The target is the beta-lactamase hydrolase-like protein phosphatase-like domain-containing protein from Pseudomonadota.

Target sequence: MDIRPLTKEFAVSPQIDAAHIREIAGAGFHSILCNRPDGEELGQPEFEAIEAAARAEGLEVRCVPITSGMITPEALAAFDQALTELPKPILAYCRSGTRCTMLWAAVEHGRREDDEIIARAGKAGYDVAPLVRQMQAR

Starting antibody Fv, numbered sequentially along each chain: VH: QVELVQSGAEVKKPGESLKISCKGSGYTFKYYYIGWVRQAPGKGLEWMGEIFARADFIEYSPSFQGQVTISADKSISTAYLQWSSLKASDTAMYYCARIDQRTRAFDYWGQGTLVTVSS VL: DIALTQPASVSGSPGQSITISCTGTSSDLGDLKYLSWYQQHPGKAPKLMIYEVTKRASGVSNRFSGSKSGNTASLTISGLQAEDEADYYCSSLASRKNISVFGGGTKLTVL

Predicted complex (target, then binder):
């Protein structure tokens, strides 16, 4: 299990499975946020299995599925709402953590310095500079 | 049963290096932050920074960024605070404290390490 | 700048109630949901008294209570006793800046 904090309230991870949930709870996370649609890959754990394990450990859990490469205003709003409503700290996951990190960067743009967004993502192993540049041009 | 035990007092000269330690026991060390807090003689508490050892995630206070190094060794449940070149103004009591990720409270404190830097 | 402002000192007589304030100077401190209070006797490490604004740490007397209104948190000590004489600090995470902040401290004198 790979935990990649971006801030003290938000971390990202590659795909998790139900066996990881007890450890996630033990590490002090209150919430799990799924950004991966079911059925992307053979053998992918279904959200329902993650959700059941999360609730058994007393964690809040939500799914805001995002198709790779497509950050819509609707998806961004749903993700931002999840970050606001879910008890902190939140662990978000997708296939590699990239979509979660891109969504976080998009939500933080205009609320946090862009250089900081890029640096935090970079330390976690994700390159969000192209996304941030695209958002600056709009 | 949660306990944080710090390394002993230090008397140093300006320009010397120093690494002080904080060993945690009675809990799963890597799942909590360890914060470092400075208290200059007769002064208040100052947060210097903290580390989440599970992910090697380190945050520094802007006032201390670049002046100290925070690290941890999960295998021996120990956090470190390190200077490459001490100044007389580094004379202070240094506390480590465990920080609960959920509440953000400094819930258990080490006994403190007094660092005296004088020429 | 992000700060938690406390009075430099407060005093009270045994048996009285006193209140120590802690005021956030920046929206980066949010609604102070992470606000905590620490007691420090001379020569000793700080001790957690209150966390999450109102919750008492294990083993802390119910004479200690926490509250908030707006951007000001308060620590109230009822039935003041001689051993309550100490320095008191508030602290909070400044979520937007991802840093922790301590207040300047308040010296409580028991008369």
């Amino acid at each position: 299990m790979d935990i990649r904090p971006l801030t003290k309230e938000f971390a990202v991870s590659p795909q998790i499975d139900a066996a990881h949930i007890r450890e996630i709870a033990g590490a002090g996370f209150h919430s799990i946020l799924c950004n991966r649609p079911d059925g992307e890959e053979l053998g992918q754990p279904e959200f329902e299995a993650i959700e059941a394990a999360a609730r058994a450990e007393g964690l809040e859990v939500r799914c805001v599925p995002i198709t790779s490469g497509m950050i819509t205003p609707e998806a961004l709003a749903a993700f931002d709402q999840a970050l606001t409503e879910l008890p902190k700290p939140i662990l978000a996951y997708c296939r590699s953590g990239t979509r979660c990190t891109m969504l976080w960067a998009a939500v933080e743009h205009g609320r946090r310095e862009d250089d900081e967004i890029i640096a935090r993502a970079g330390k976690a192993g994700y390159d969000v500079a192209p996304l941030v540049r695209q958002m600056q041009a709009r | 049963q949660v306990e944080l035990v710090q390394s002993g007092a230090e008397v140093k000269k300006p320009g010397e290096s120093l690494k002080i330690s904080c060993k945690g026991s009675g809990y799963t060390f890597k799942y909590y932050y360890i914060g470092w807090v400075r208290q200059a003689p007769g002064k208040g508490l100052e947060w210097m920074g903290e580390i989440f050892a599970r992910a090697d995630f380190i945050e520094y206070s802007p006032s201390f960024q670049g002046q100290v190094t925070i690290s941890a060794d999960k295998s021996i449940s120990t956090a470190y605070l390190q200077w490459s070149s001490l100044k007389a103004s580094d004379t202070a009591m240094y506390y480590c404290a465990r920080i609960d990720q959920r509440t953000r409270a400094f819930d258990y404190w080490g006994q403190g390490t007094l660092v005296t830097v004088s020429s | 700048d992000i700060a938690l402002t406390q009075p430099a000192s407060v005093s009270g007589s045994p048996g009285q109630s006193i209140t120590i304030s802690c005021t956030g100077t920046s929206s980066d401190l949010g609604d102070l949901k992470y606000l905590s209070w620490y007691q420090q006797h001379p020569g000793k490490a700080p001790k957690l008294m209150i966390y999450e604004v109102t919750k008492r740490a294990s083993g802390v007397s119910n004479r200690f209570s926490g509250s908030k209104s707006g951007n000001t948190a308060s620590l109230t000590i009822s039935g003041l006793q001689a051993e309550d004489e100490a320095d008191y600090y508030c602290s909070s995470l400044a979520s937007r800046k991802n840093i922790s902040v301590f207040g300047g401290g308040t010296k409580l004198t028991v008369l």

All structures and binding effects described here are computed, not measured.

For the heavy-chain F52W variant, predicted binding to the target improves. Heavy-chain Phe52, in CDR-H2, only grazes target Pro5 and Ala27, whereas tryptophan lies against target Ile3, Pro5 and Phe29. The larger ring probably covers a hydrophobic patch that phenylalanine cannot fully reach. This variant becomes the running best.

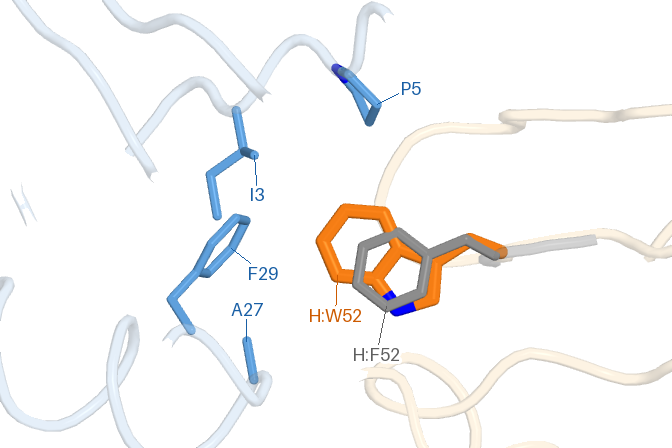
Heavy-chain F52W, with the old side chain in gray, the new one in orange and target Ile3, Pro5, Ala27 and Phe29 in blue. The close-ups each come from a single predicted structure, whose polar contacts are dashed; the discussion ignores those that don't recur across predictions.

Modelled binding after heavy-chain F57M is much weaker. Heavy-chain Phe57, also in CDR-H2, lies along target Pro5, Leu6, Thr7 and Lys8, and of these methionine retains only Pro5 and Thr7. A flat, rigid ring seems to cover this stretch better than a slender, flexible side chain, even though both are hydrophobic. The phenylalanine stays.

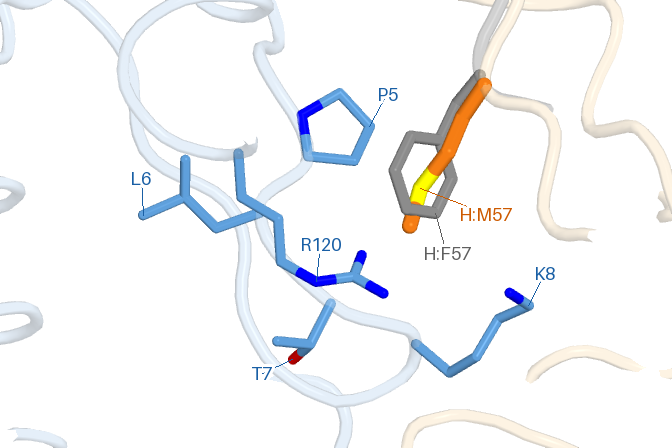
Heavy-chain F57M beside target Pro5, Leu6, Thr7, Lys8 and Arg120.

The binder with light-chain S100Y is expected to bind the target far less avidly than the running best. Light-chain Ser100, in CDR-L3, hardly reaches target Lys8, and tyrosine does come to rest against it. However, heavy-chain Glu59 loses its packing with that lysine, and heavy-chain Gln101 and Arg102 lose hydrogen bonds to the backbone of target Ala27 and Gly28, respectively. The added bulk may crowd the lysine and shift the wider interface. The change is discarded.

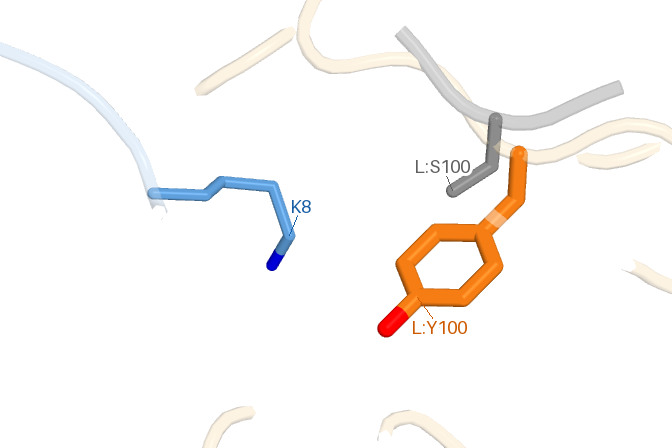
Light-chain S100Y next to target Lys8.

Introducing heavy-chain E50W is predicted to lower binding to the target sharply. Heavy-chain Glu50, in CDR-H2, sits against target Lys8 and forms a salt bridge with it. The tryptophan variant cannot be placed reliably on the target, so its contacts are unknown. The change removes a countercharge for the lysine and adds a large ring, and either could account for the loss. The glutamate is retained.

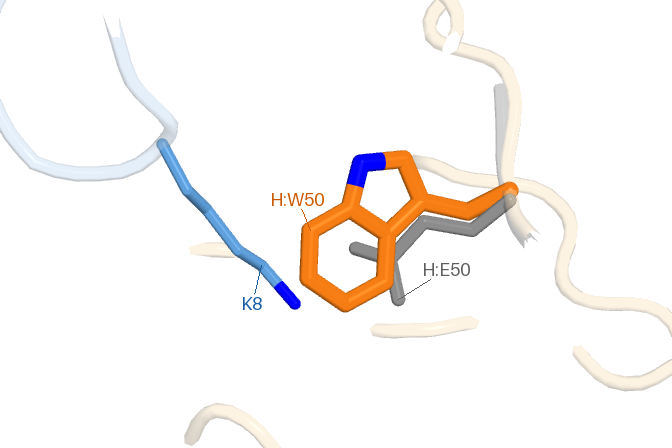
Heavy-chain E50W shown with target Lys8.

With heavy-chain R104Q, the computed hold of the binder on the target is essentially unchanged. Heavy-chain Arg104, in CDR-H3, contacts target Lys8, which brings like charges close together. Glutamine replaces this with a hydrogen bond to the lysine, but heavy-chain Glu59 loses its packing there and light-chain Asn98 loses the hydrogen bond from its own backbone to the same residue. These losses may cancel the relief from repulsion, and the change is not carried forward.

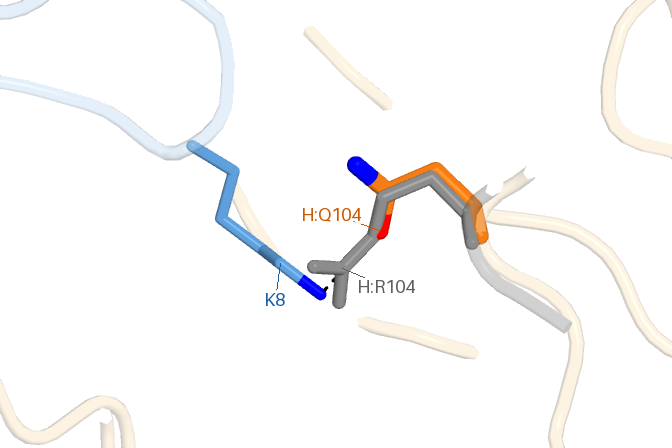
Heavy-chain R104Q alongside target Lys8.

With heavy-chain E59Q, this binder is predicted to grip the target far worse. Heavy-chain Glu59, in CDR-H2, rests against target Lys8 and forms a salt bridge with target Arg120. The glutamine variant yields no dependable model of the complex. Because glutamine is close to glutamate in size and shape, the result suggests that the negative charge is what matters between these basic residues. The running best keeps its glutamate.

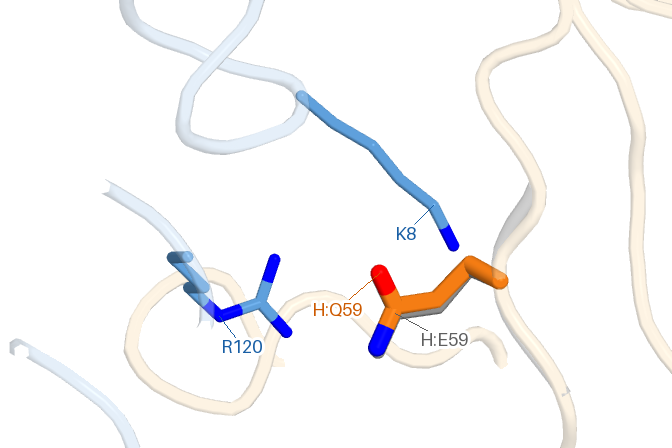
Heavy-chain E59Q, laid onto the earlier design's pose, with target Lys8 and Arg120.

For the heavy-chain R54E variant, modelled binding to the target deteriorates. Heavy-chain Arg54, in CDR-H2, donates a hydrogen bond to the backbone of target Met1 and pairs with target Glu23. Glutamate can fill neither role and makes no lasting contact with the target. Heavy-chain Lys30 picks up a salt bridge to target Glu23, apparently without making up the deficit. The arginine remains.

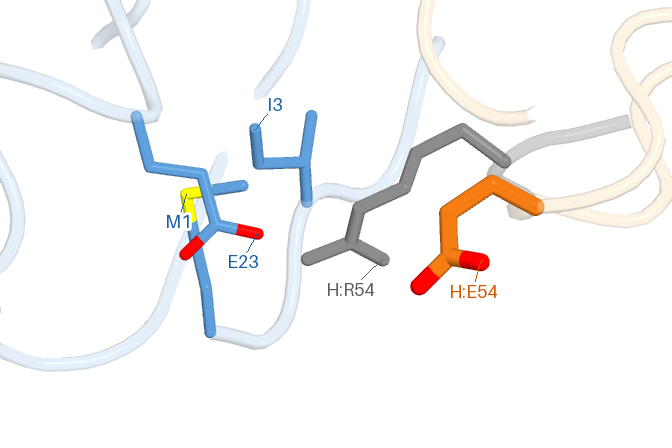
Heavy-chain R54E near target Met1, Ile3 and Glu23.

Predicted binding after light-chain K33A is about the same. Light-chain Lys33, in CDR-L1, forms a salt bridge with target Glu9 but also lies near the positive charge of target Lys88. Alanine has no persistent contact with the target. An attraction and a repulsion thus disappear together, which may explain why losing a salt bridge makes so little difference. The change is not adopted.

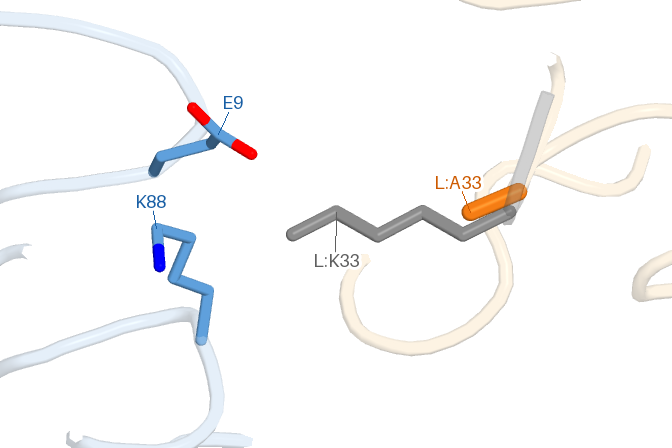
Light-chain K33A with target Glu9 and Lys88.

The binder with light-chain S95M is expected to bind the target less avidly than the running best. Light-chain Ser95, in CDR-L3, only brushes target Glu9 and Arg112, while methionine presses against the glutamate. The added contact does not itself explain the decline, although a nonpolar side chain could screen the carboxylate from water without offering it a hydrogen bond. The serine stays.

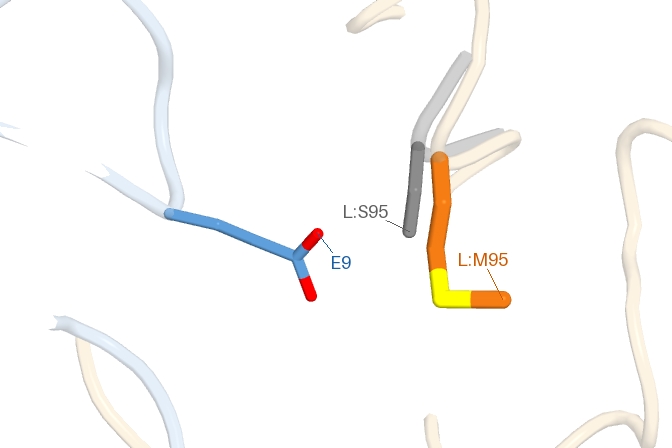
Light-chain S95M beside target Glu9.

Introducing heavy-chain Y31N is predicted to raise binding to the target. Heavy-chain Tyr31, in CDR-H1, lies against Glu23, Gly26 and Ala27 of a target helix. Asparagine keeps the contact with target Gly26 and Ala27 and adds a hydrogen bond to the glycine's backbone. Backbone carbonyls near the end of a helix often lack partners, and a short amide is well suited to supply one. The gain comes even though heavy-chain Arg54 loses its hydrogen bond to target Met1. The change joins heavy-chain F52W in the running best.

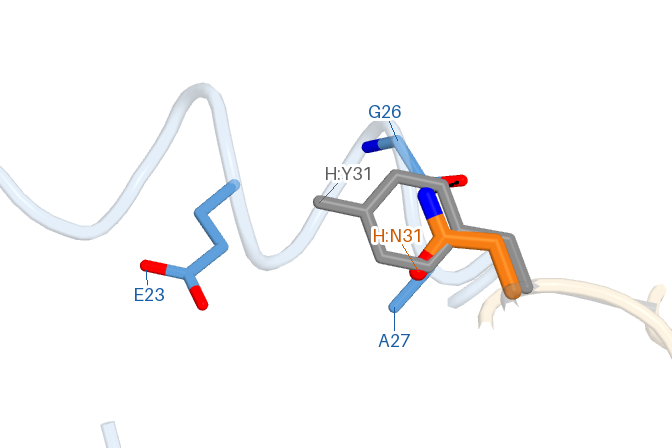
Heavy-chain Y31N with target Glu23, Gly26 and Ala27.

With heavy-chain Q101R, the computed hold of the binder on the target loosens greatly. In the running best, heavy-chain Gln101, in CDR-H3, sits against target Pro89. No reliable binding arrangement emerges for the arginine variant, so contacts cannot establish the cause. Arginine may be too long for the site, or its charge may be unwelcome on a surface that includes target Lys8. The change is dropped.

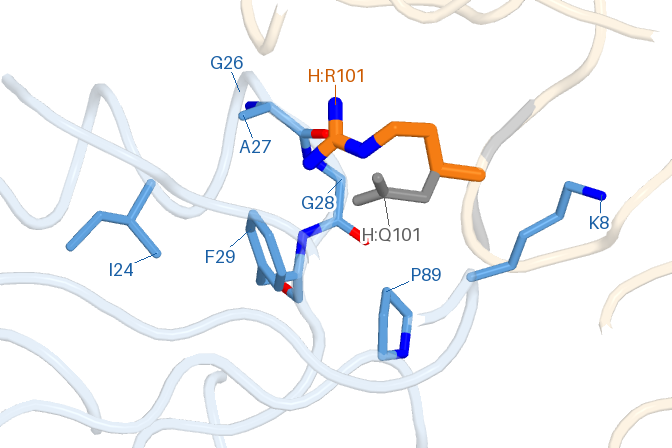
Heavy-chain Q101R, laid onto the earlier design's pose, with target residues including Lys8, Ala27, Phe29 and Pro89.

With heavy-chain E59W, this binder is modelled as gripping the target much worse. The change removes the CDR-H2 glutamate that touches target Lys8 and pairs with target Arg120, and the variant's position on the target is uncertain. Bulk may contribute, but the much smaller glutamine also fares badly here, so loss of the negative charge is the simplest explanation for both. The glutamate is again kept.

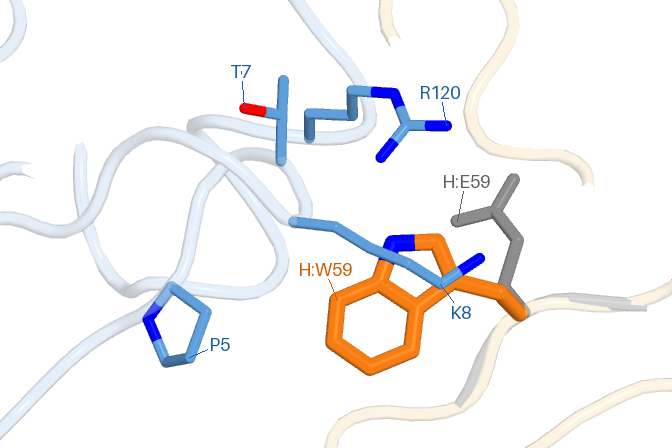
Heavy-chain E59W, laid onto the earlier design's pose, with target Pro5, Thr7, Lys8 and Arg120.

For the light-chain N98D variant, predicted binding to the target improves. Light-chain Asn98, in CDR-L3, contacts target Thr7 and Arg120 and is tied to target Lys8 by hydrogen bonds involving the backbone. Aspartate preserves these interactions, packs against the lysine and adds salt bridges to target Lys8 and Arg120, although heavy-chain Glu59 gives up its packing with the lysine. The benefit probably comes from adding a complementary charge with almost no alteration in shape. The change is carried forward.

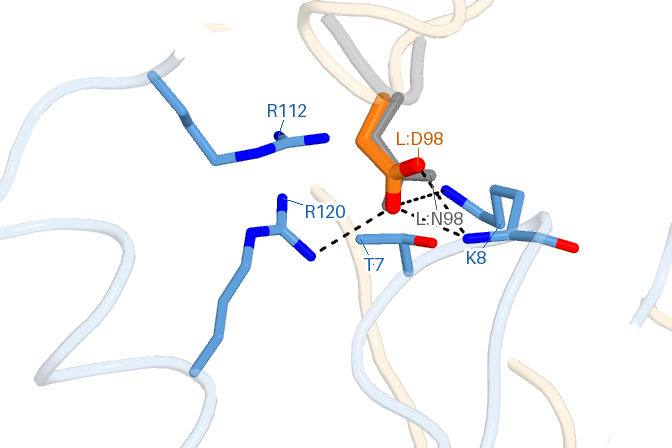
Light-chain N98D among target Thr7, Lys8, Arg112 and Arg120.

Computed binding after light-chain S95N is about the same. Where the CDR-L3 serine makes only marginal contact with target Glu9 and Arg112, asparagine lies against the glutamate and hydrogen-bonds to it. A polar side chain appears better tolerated here than methionine, but the new bond may merely replace one to water. The running best keeps the serine.

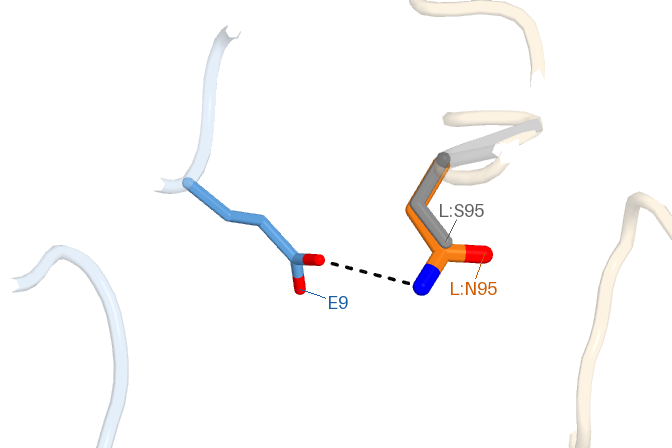
Light-chain S95N beside target Glu9.

The best design overall combines heavy-chain F52W, heavy-chain Y31N and light-chain N98D. It is predicted to bind far better than the starting antibody, and its interface is modelled with confidence.

Final sequence: VH: QVELVQSGAEVKKPGESLKISCKGSGYTFKNYYIGWVRQAPGKGLEWMGEIWARADFIEYSPSFQGQVTISADKSISTAYLQWSSLKASDTAMYYCARIDQRTRAFDYWGQGTLVTVSS VL: DIALTQPASVSGSPGQSITISCTGTSSDLGDLKYLSWYQQHPGKAPKLMIYEVTKRASGVSNRFSGSKSGNTASLTISGLQAEDEADYYCSSLASRKDISVFGGGTKLTVL

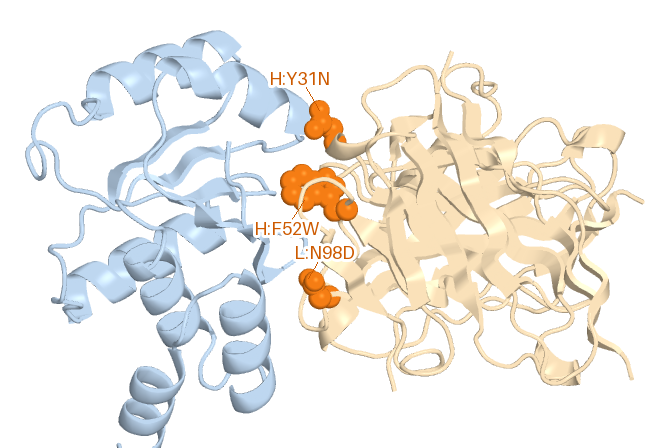
The whole final complex, with the target in pale blue, the binder in pale orange and the side chains that differ from the start as orange spheres.

The predictions favor a binder that surrounds target Lys8 and Arg120 with acidic side chains. In the final model, heavy-chain Glu50 pairs with the lysine, while heavy-chain Glu59 and light-chain Asp98 each pair with both residues. Aromatic rings are preferred nearby: tryptophan at heavy-chain position 52 over target Ile3, Pro5 and Phe29, and phenylalanine at heavy-chain position 57 along target Pro5 to Lys8. At the target helix, the preference is for asparagine at heavy-chain position 31, bonded to the backbone of target Gly26, and arginine at heavy-chain position 54, opposite target Glu23. Heavy-chain Gln101 and the untested Arg102 continue the hydrogen bonding along the target backbone from Ala27 to Phe29.

The predictions argue against removing the heavy-chain acids at positions 50 and 59, reversing the charge at heavy-chain position 54 or trading the ring at heavy-chain position 57 for methionine. They also disfavor arginine at heavy-chain position 101, tyrosine at light-chain position 100 and methionine at light-chain position 95. Heavy-chain R104Q, light-chain K33A and light-chain S95N are tolerated without clear gain, so a new contact or a relieved repulsion is best judged together with what the change costs.